User: What is the starting design, and how does it sit on its target, a bacterial MEKHLA domain-containing protein?

Target: MSAVKDRTRHVRILQASYARWTGKSLLPDDLPIDQAAAWLDDAPYGLVSHGAESDPIFNYANRCALQLFGMSWEAFTQLPSRLSAGPVDREERARLLERVTRDGYIDDYTGIRVAADGRQFLIRNATVWNLLDEAGQYYGQAAMIPEWSDLL

Starting minibinder: EKKLTFKEVRDLFVDAVKNGASDEEKEELVNYFRKNHPVIFNMILAQYPDLKDFDSFTPEEQALALAGIASGEPEDEGFYKEGIDLAKKRR

Folding the sequences together gives this model.
């Protein structure tokens, strides 16, 4: 719902949900969980999430994602996630999110995103997955963005 | 002073359009949004080519367009087109 304050808990949810759906880890082997938040913040991939509300607003981004979107944490965590997708791409995004609802995740998302200065960029092979809290309740969604390219 | 979040500003735009707020009230909301959430404001304008002349729109046209984009509710999506159509007809 609002910007994440307890990053350690949030990162545990990100990782646990990622592993549950994909069978893979966001984190390097052997990394202690108490170092995970710092590692993900500096990870070479973009990482974002939003809550479970009905027009979800971003509540987390790592440094890579903030740089991709050209936004501060403060601005990004007030942005509805739907506005980060280009107008042309929004219907395709909705169809892909239905797959996430059905299957718990997708790992082949390709789509156009919009940065703060209006610059469009393509993300490829992104993983989008449902977040489940400690009680197994829907907590929101996250995306991991391993690669991107400018469109201009 | 405490500033409104983007979500709170969004809700005010939708309310202003649905409840027929005055042009003065709509203008104040637009000015507030531009001043206090300039990143999201500019991001919206950059995404919508029909908003390139946004500053020439009346307050009603501006509020309709922004409410339609910002609302996130399907029933409000028509406000964007309504605002654009009014601006185009006036030209």
């Amino acid at each position: 719902m609002s910007a994440v304050k307890d990053r350690t808990r949030h990162v545990r949810i990100l990782q646990a949900s990622y592993a549950r759906w994909t069978g893979k880890s966001l984190l390097p082997d052997d990394l202690p969980i108490d170092q995970a938040a710092a590692w993900l913040d500096d990870a070479p991939y973009g990482l974002v999430s939003h809550g479970a509300e009905s027009d979800p607003i971003f509540n987390y981004a790592n440094r890579c994602a903030l740089q991709l979107f050209g936004m501060s944490w403060e601005a990004f965590t007030q942005l509805p996630s739907r506005l980060s997708a280009g107008p042309v791409d929004r219907e395709e995004r909705a169809r892909l999110l239905e797959r996430v609802t059905r299957d718990g995740y997708i790992d082949d998302y390709t789509g156009i995103r919009v940065a703060a200065d209006g610059r469009q960029f393509l993300i490829r092979n992104a993983t989008v997955w449902n977040l489940l809290d400690e009680a197994g309740q829907y907590y929101g969604q996250a995306a991991m963005i391993p690669e991107w390219s400018d469109l201009l | 002073e405490k500033k409104l979040t983007f979500k709170e500003v969004r809700d005010l735009f939708v309310d202003a359009v649905k409840n027929g707020a005055s042009d003065e009230e709509k203008e104040e909301l637009v000015n507030y949004f531009r001043k206090n959430h300039p990143v999201i404001f500019n991001m919206i304008l950059a995404q919508y080519p029909d908003l390139k002349d946004f500053d020439s729109f009346t307050p009603e046209e501006q509020a309709l367009a922004l409410a339609g984009i910002a609302s996130g509710e399907p029933e409000d999506e028509g406000f964007y087109k309504e605002g654009i159509d009014l601006a185009k007809k006036r030209r």

Expert: The structures and outcomes here are model predictions, untested by experiment. The binder's third helix lays V39, I40, M43 and I44 against a largely nonpolar target patch including M71, A75, L79, L83 and V114, while its Q47 hydrogen-bonds to the target's L83 backbone and R90. From the first helix, F6 meets target Q78 and P80, and R10 forms a salt bridge with target D55. From the fifth, I69 and A70 make backbone hydrogen bonds to target R82.

User: What does the first trial, F6Y with A70M, do?

Expert: Computed binding goes up, and this becomes the baseline, the best design so far, on which further replacements are made. Y6 keeps the backbone hydrogen bond to target Q78 and the packing against P80, while M70 keeps the bond to target R82. These unchanged contacts explain little, and neither replacement can be credited alone.

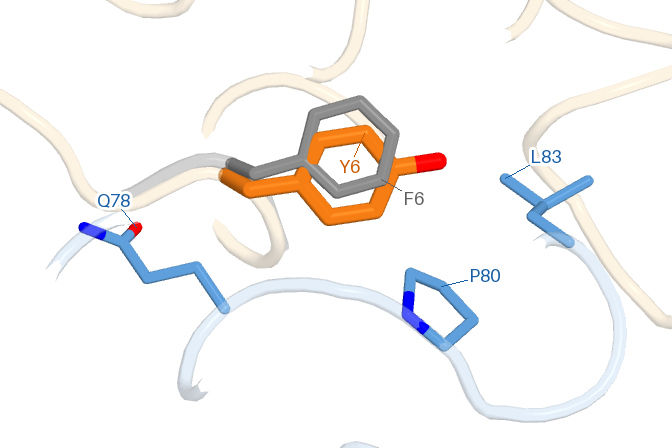
F6Y beside target Q78, P80 and L83, with the old side chain gray, the new one orange and the target blue. Here and below, any dashes link polar atoms that lie close in one sampled model; the description keeps to bonds found in a majority of the models.

User: What about R10V with M43Y?

Expert: The modelled interaction gets much weaker. V10 cannot keep the salt bridge to target D55. Y43 retains methionine's contacts, adding target F69 and a hydrogen bond to the S84 backbone, but binder I40 loses target L79. The lost charge pair, the rigid ring's bulk or both may be responsible.

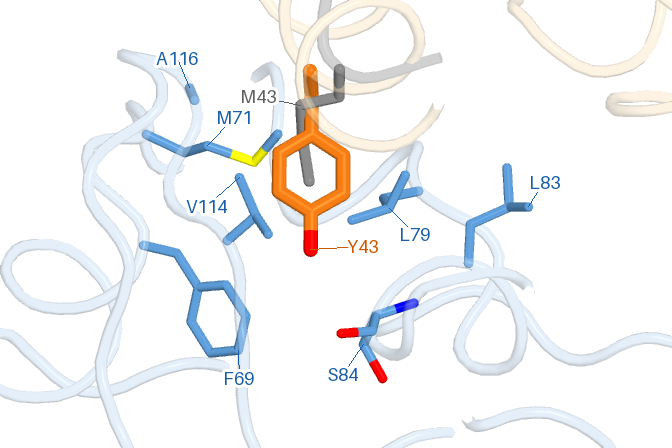
M43Y among target F69, M71, L79 and S84.

User: And H37Y, in the loop before the third helix?

Expert: It ranks lower. Tyrosine packs against target Q78, which histidine only grazes, but binder Y6 loses its backbone hydrogen bond to that residue.

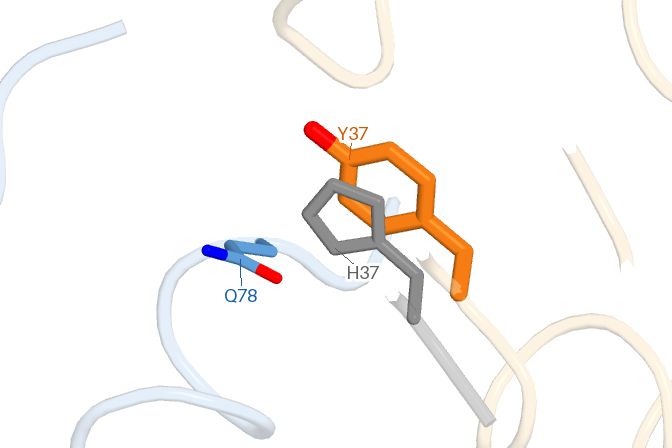
H37Y next to target Q78.

User: How does Q47F with G72V fare?

Expert: Computed binding goes down. F47 spreads over target S84, A85, G86, R113 and V114, but its ring cannot hydrogen-bond to the L83 backbone. V72, in a loop, meets target D55. Elsewhere, binder K7 gains contacts while Y6, I40 and M43 each lose one. The added packing may not repay these losses.

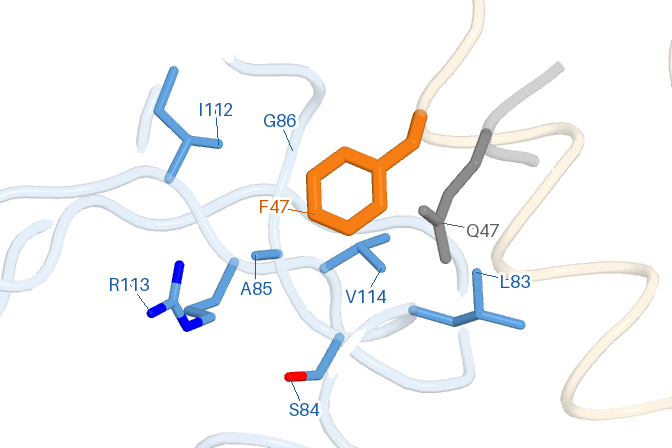
Q47F with target L83, S84, G86 and V114.

User: What happens with A46Y, on the third helix?

Expert: The ranking is essentially unchanged, so the baseline stays. Tyrosine reaches target D117 and G118, where alanine only brushes G118, without a clear predicted benefit.

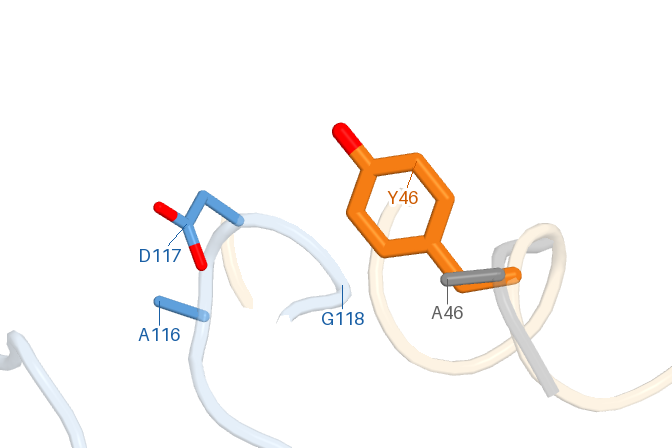
A46Y near target A116, D117 and G118.

User: And G72R?

Expert: It is expected to hurt badly. Arginine lies against target D55 without forming a salt bridge. The binder's loop may need glycine's flexibility or small size, which would also fit the result with valine.

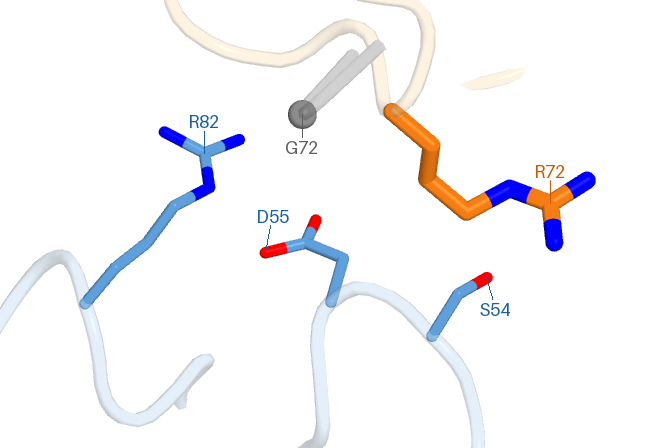
G72R near target S54, D55 and R82.

User: What does V39P do?

Expert: The modelled interaction gets stronger, and P39 joins the baseline. Proline keeps valine's packing against target M71 and A75 but gives up A116. It sits near the start of the third helix, where proline is often tolerated and may steady the backbone.

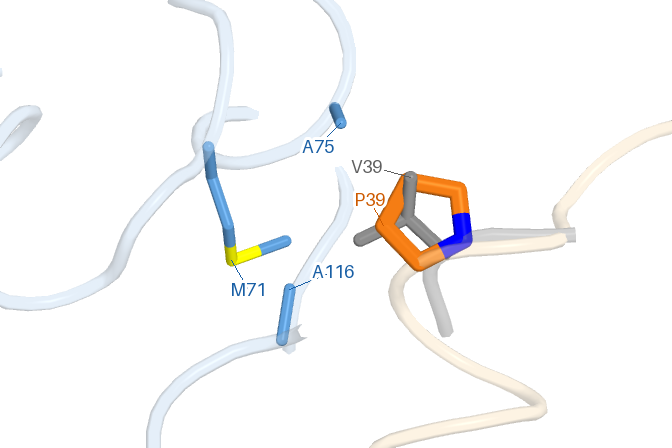
V39P with target M71, A75 and A116.

User: How about N42T with M70I?

Expert: This pair ranks lower. T42 trades a faint touch on target A116 for packing against D117, binder A46 settles against target G118, and I70 keeps the backbone bond to target R82. The contacts offer no clear cause, though both new residues are beta-branched, which helices tend to disfavor.

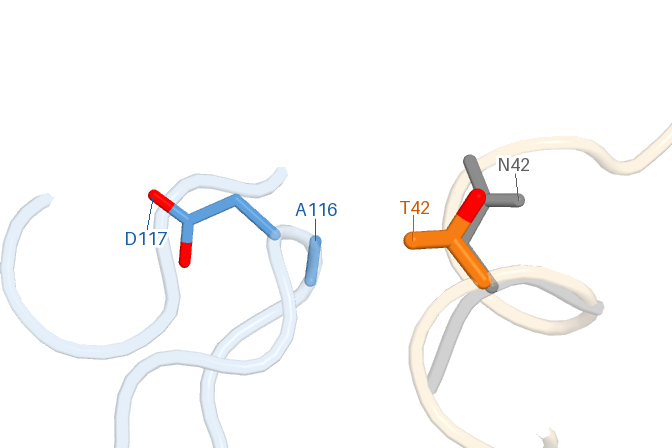
N42T beside target A116 and D117.

User: What does H37Y do now that P39 is present?

Expert: Computed binding falls again. Tyrosine packs against target Q78 as before, but no other contact is lost, so the broken Y6 bond cannot explain both trials. The larger ring may simply suit this loop poorly.

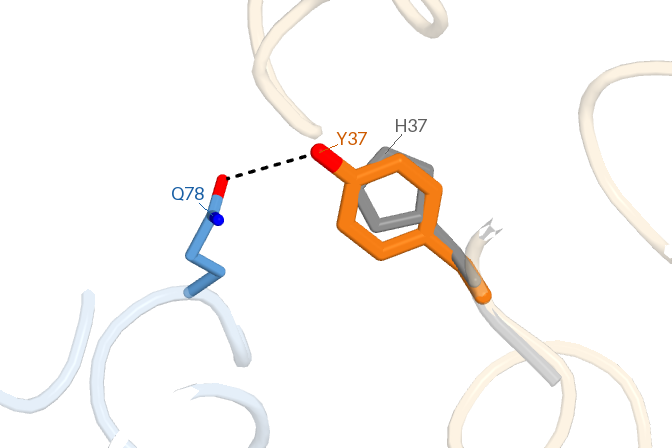
H37Y alongside target Q78.

User: And P39Y?

Expert: It is expected to hurt. Tyrosine keeps target M71 and A75 and regains A116, yet gives up proline's backbone constraint. Shape probably matters more here than reach.

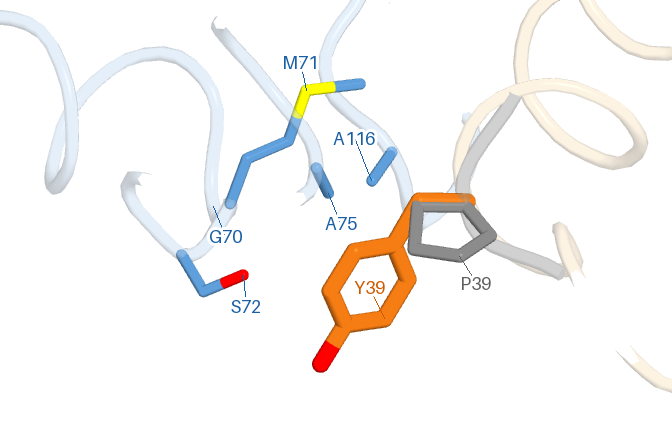
P39Y with target M71, A75 and A116.

User: What about I69F, on the fifth helix?

Expert: The design ranks far lower. The binder's F69 keeps the backbone bond to target R82 and adds packing against L83. That does not explain the drop, although the ring might disturb the binder's own packing.

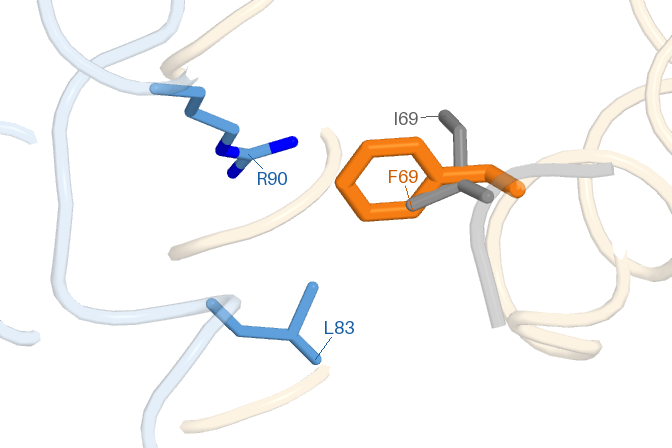
Binder I69F near target L83 and R90.

User: How does K7F with P39I turn out?

Expert: Computed binding drops sharply. F7 adds target P80 to its contact with I57, while I39 leaves target M71 and A75 for A116. Binder Y6 and A46 gain contacts, but Y6 loses its hydrogen bond to target Q78, and I40 its packing there. The binder seems to shift, and either replacement could be the cause.

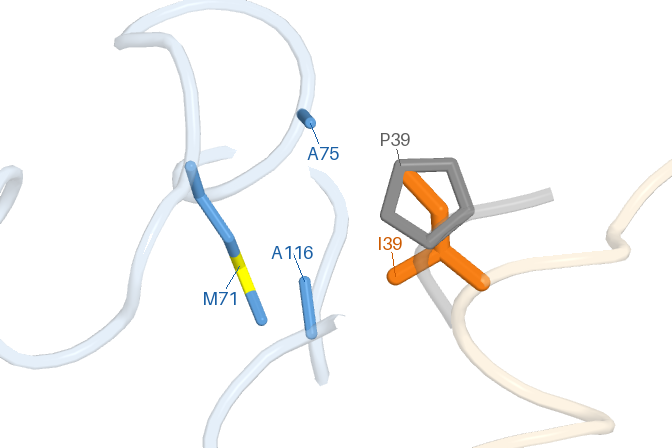
P39I with target M71, A75 and A116.

User: What does A46Y do on this baseline?

Expert: Here it ranks higher and is carried forward. Alanine only skims target V114 and G118, whereas tyrosine covers V114, A116, D117 and G118. Binder Q47 also gains a hydrogen bond to the target's G86 backbone. The only sequence difference from the earlier A46Y trial is P39, which may position the helix so the ring fits better.

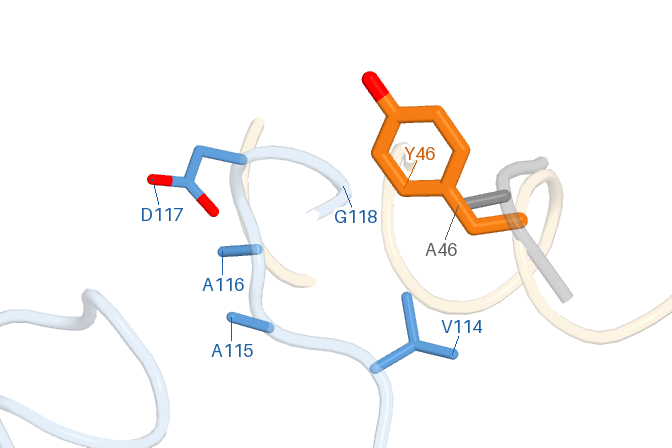
A46Y beside target V114, A116, D117 and G118.

User: And T5N with M43S?

Expert: The modelled interaction weakens greatly. Binder position 5 hardly reaches target Q78 with either residue. Methionine packs against target M71, L79, S84 and A116, while serine merely grazes M71 and A116. Emptying that largely nonpolar site is the likelier cause, though the replacements come together.

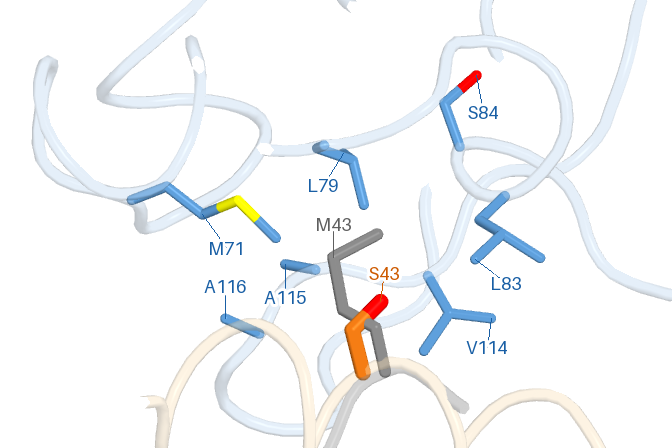
M43S among target M71, L79, S84 and A116.

User: What about Q47E?

Expert: Computed binding holds about level, and the baseline keeps glutamine. Glutamate still packs against target G86 and V114, but loses A85 and the hydrogen bonds to the L83 and G86 backbones. Those bonds therefore seem dispensable, and their absence alone is unlikely to explain the Q47F trial.

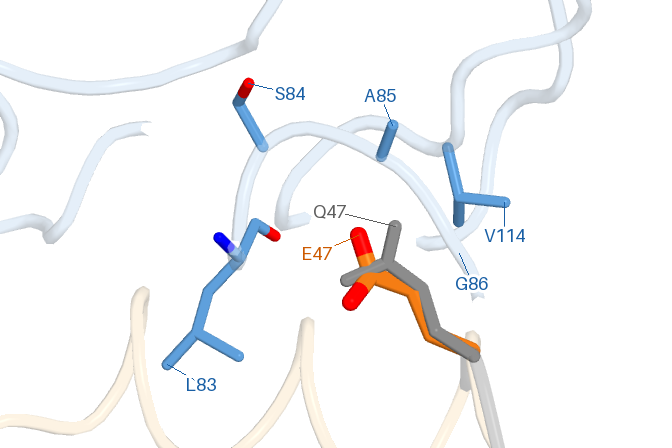
Q47E with target L83, A85, G86 and V114.

User: And I44L with S71K?

Expert: Together they are expected to hurt. L44 still meets target L83, and the binder's K71 only brushes target R82, a like charge. Binder P74 gains packing and D76 a salt bridge with target R90, but Y6 loses its packing on target Q78, and Q47 its bond to target G86. Neither replacement can be singled out.

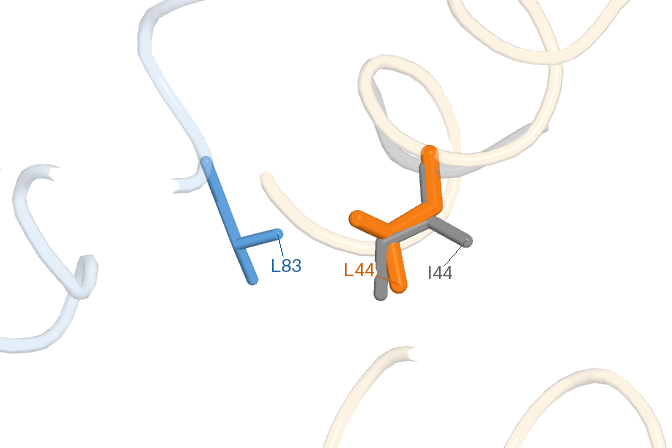
I44L next to target L83.

User: Which design is best overall?

Expert: The one carrying F6Y, V39P, A46Y and A70M. It ranks far higher than the start, and its interface is predicted with confidence.

Final design: EKKLTYKEVRDLFVDAVKNGASDEEKEELVNYFRKNHPPIFNMILYQYPDLKDFDSFTPEEQALALAGIMSGEPEDEGFYKEGIDLAKKRR

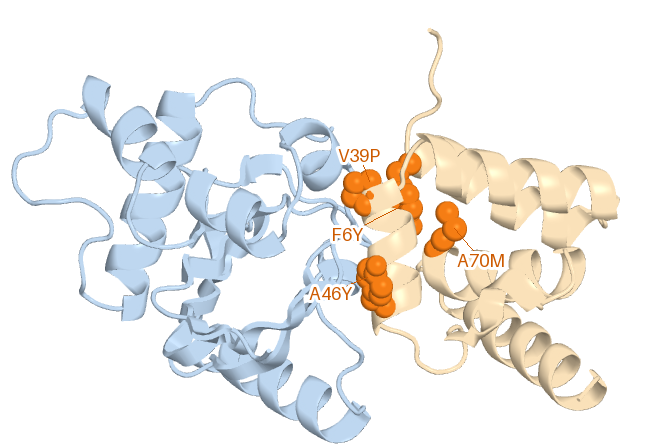
The final complex, with the target pale blue, the binder pale orange and side chains that differ from the start as orange spheres.

User: What does this target want from a binder?

Expert: The predictions favor a mostly nonpolar third helix: proline at 39 against target M71 and A75, isoleucines at 40 and 44 against target L79 and L83, and flexible methionine at 43 against target M71 and L79. With P39 present, they favor tyrosine at 46 over the target's V114 to G118 stretch. Position 47 accepts glutamine or glutamate. On the flanks, binder Y6 lies against target Q78 and P80, while I69 and M70 hold target R82 through backbone bonds.

They disfavor aromatic replacements at binder positions 37, 39 and 69, and arginine in place of G72. Paired trials also caution against changing M43 or giving up the R10 salt bridge. Extra contacts alone often fail to raise computed binding.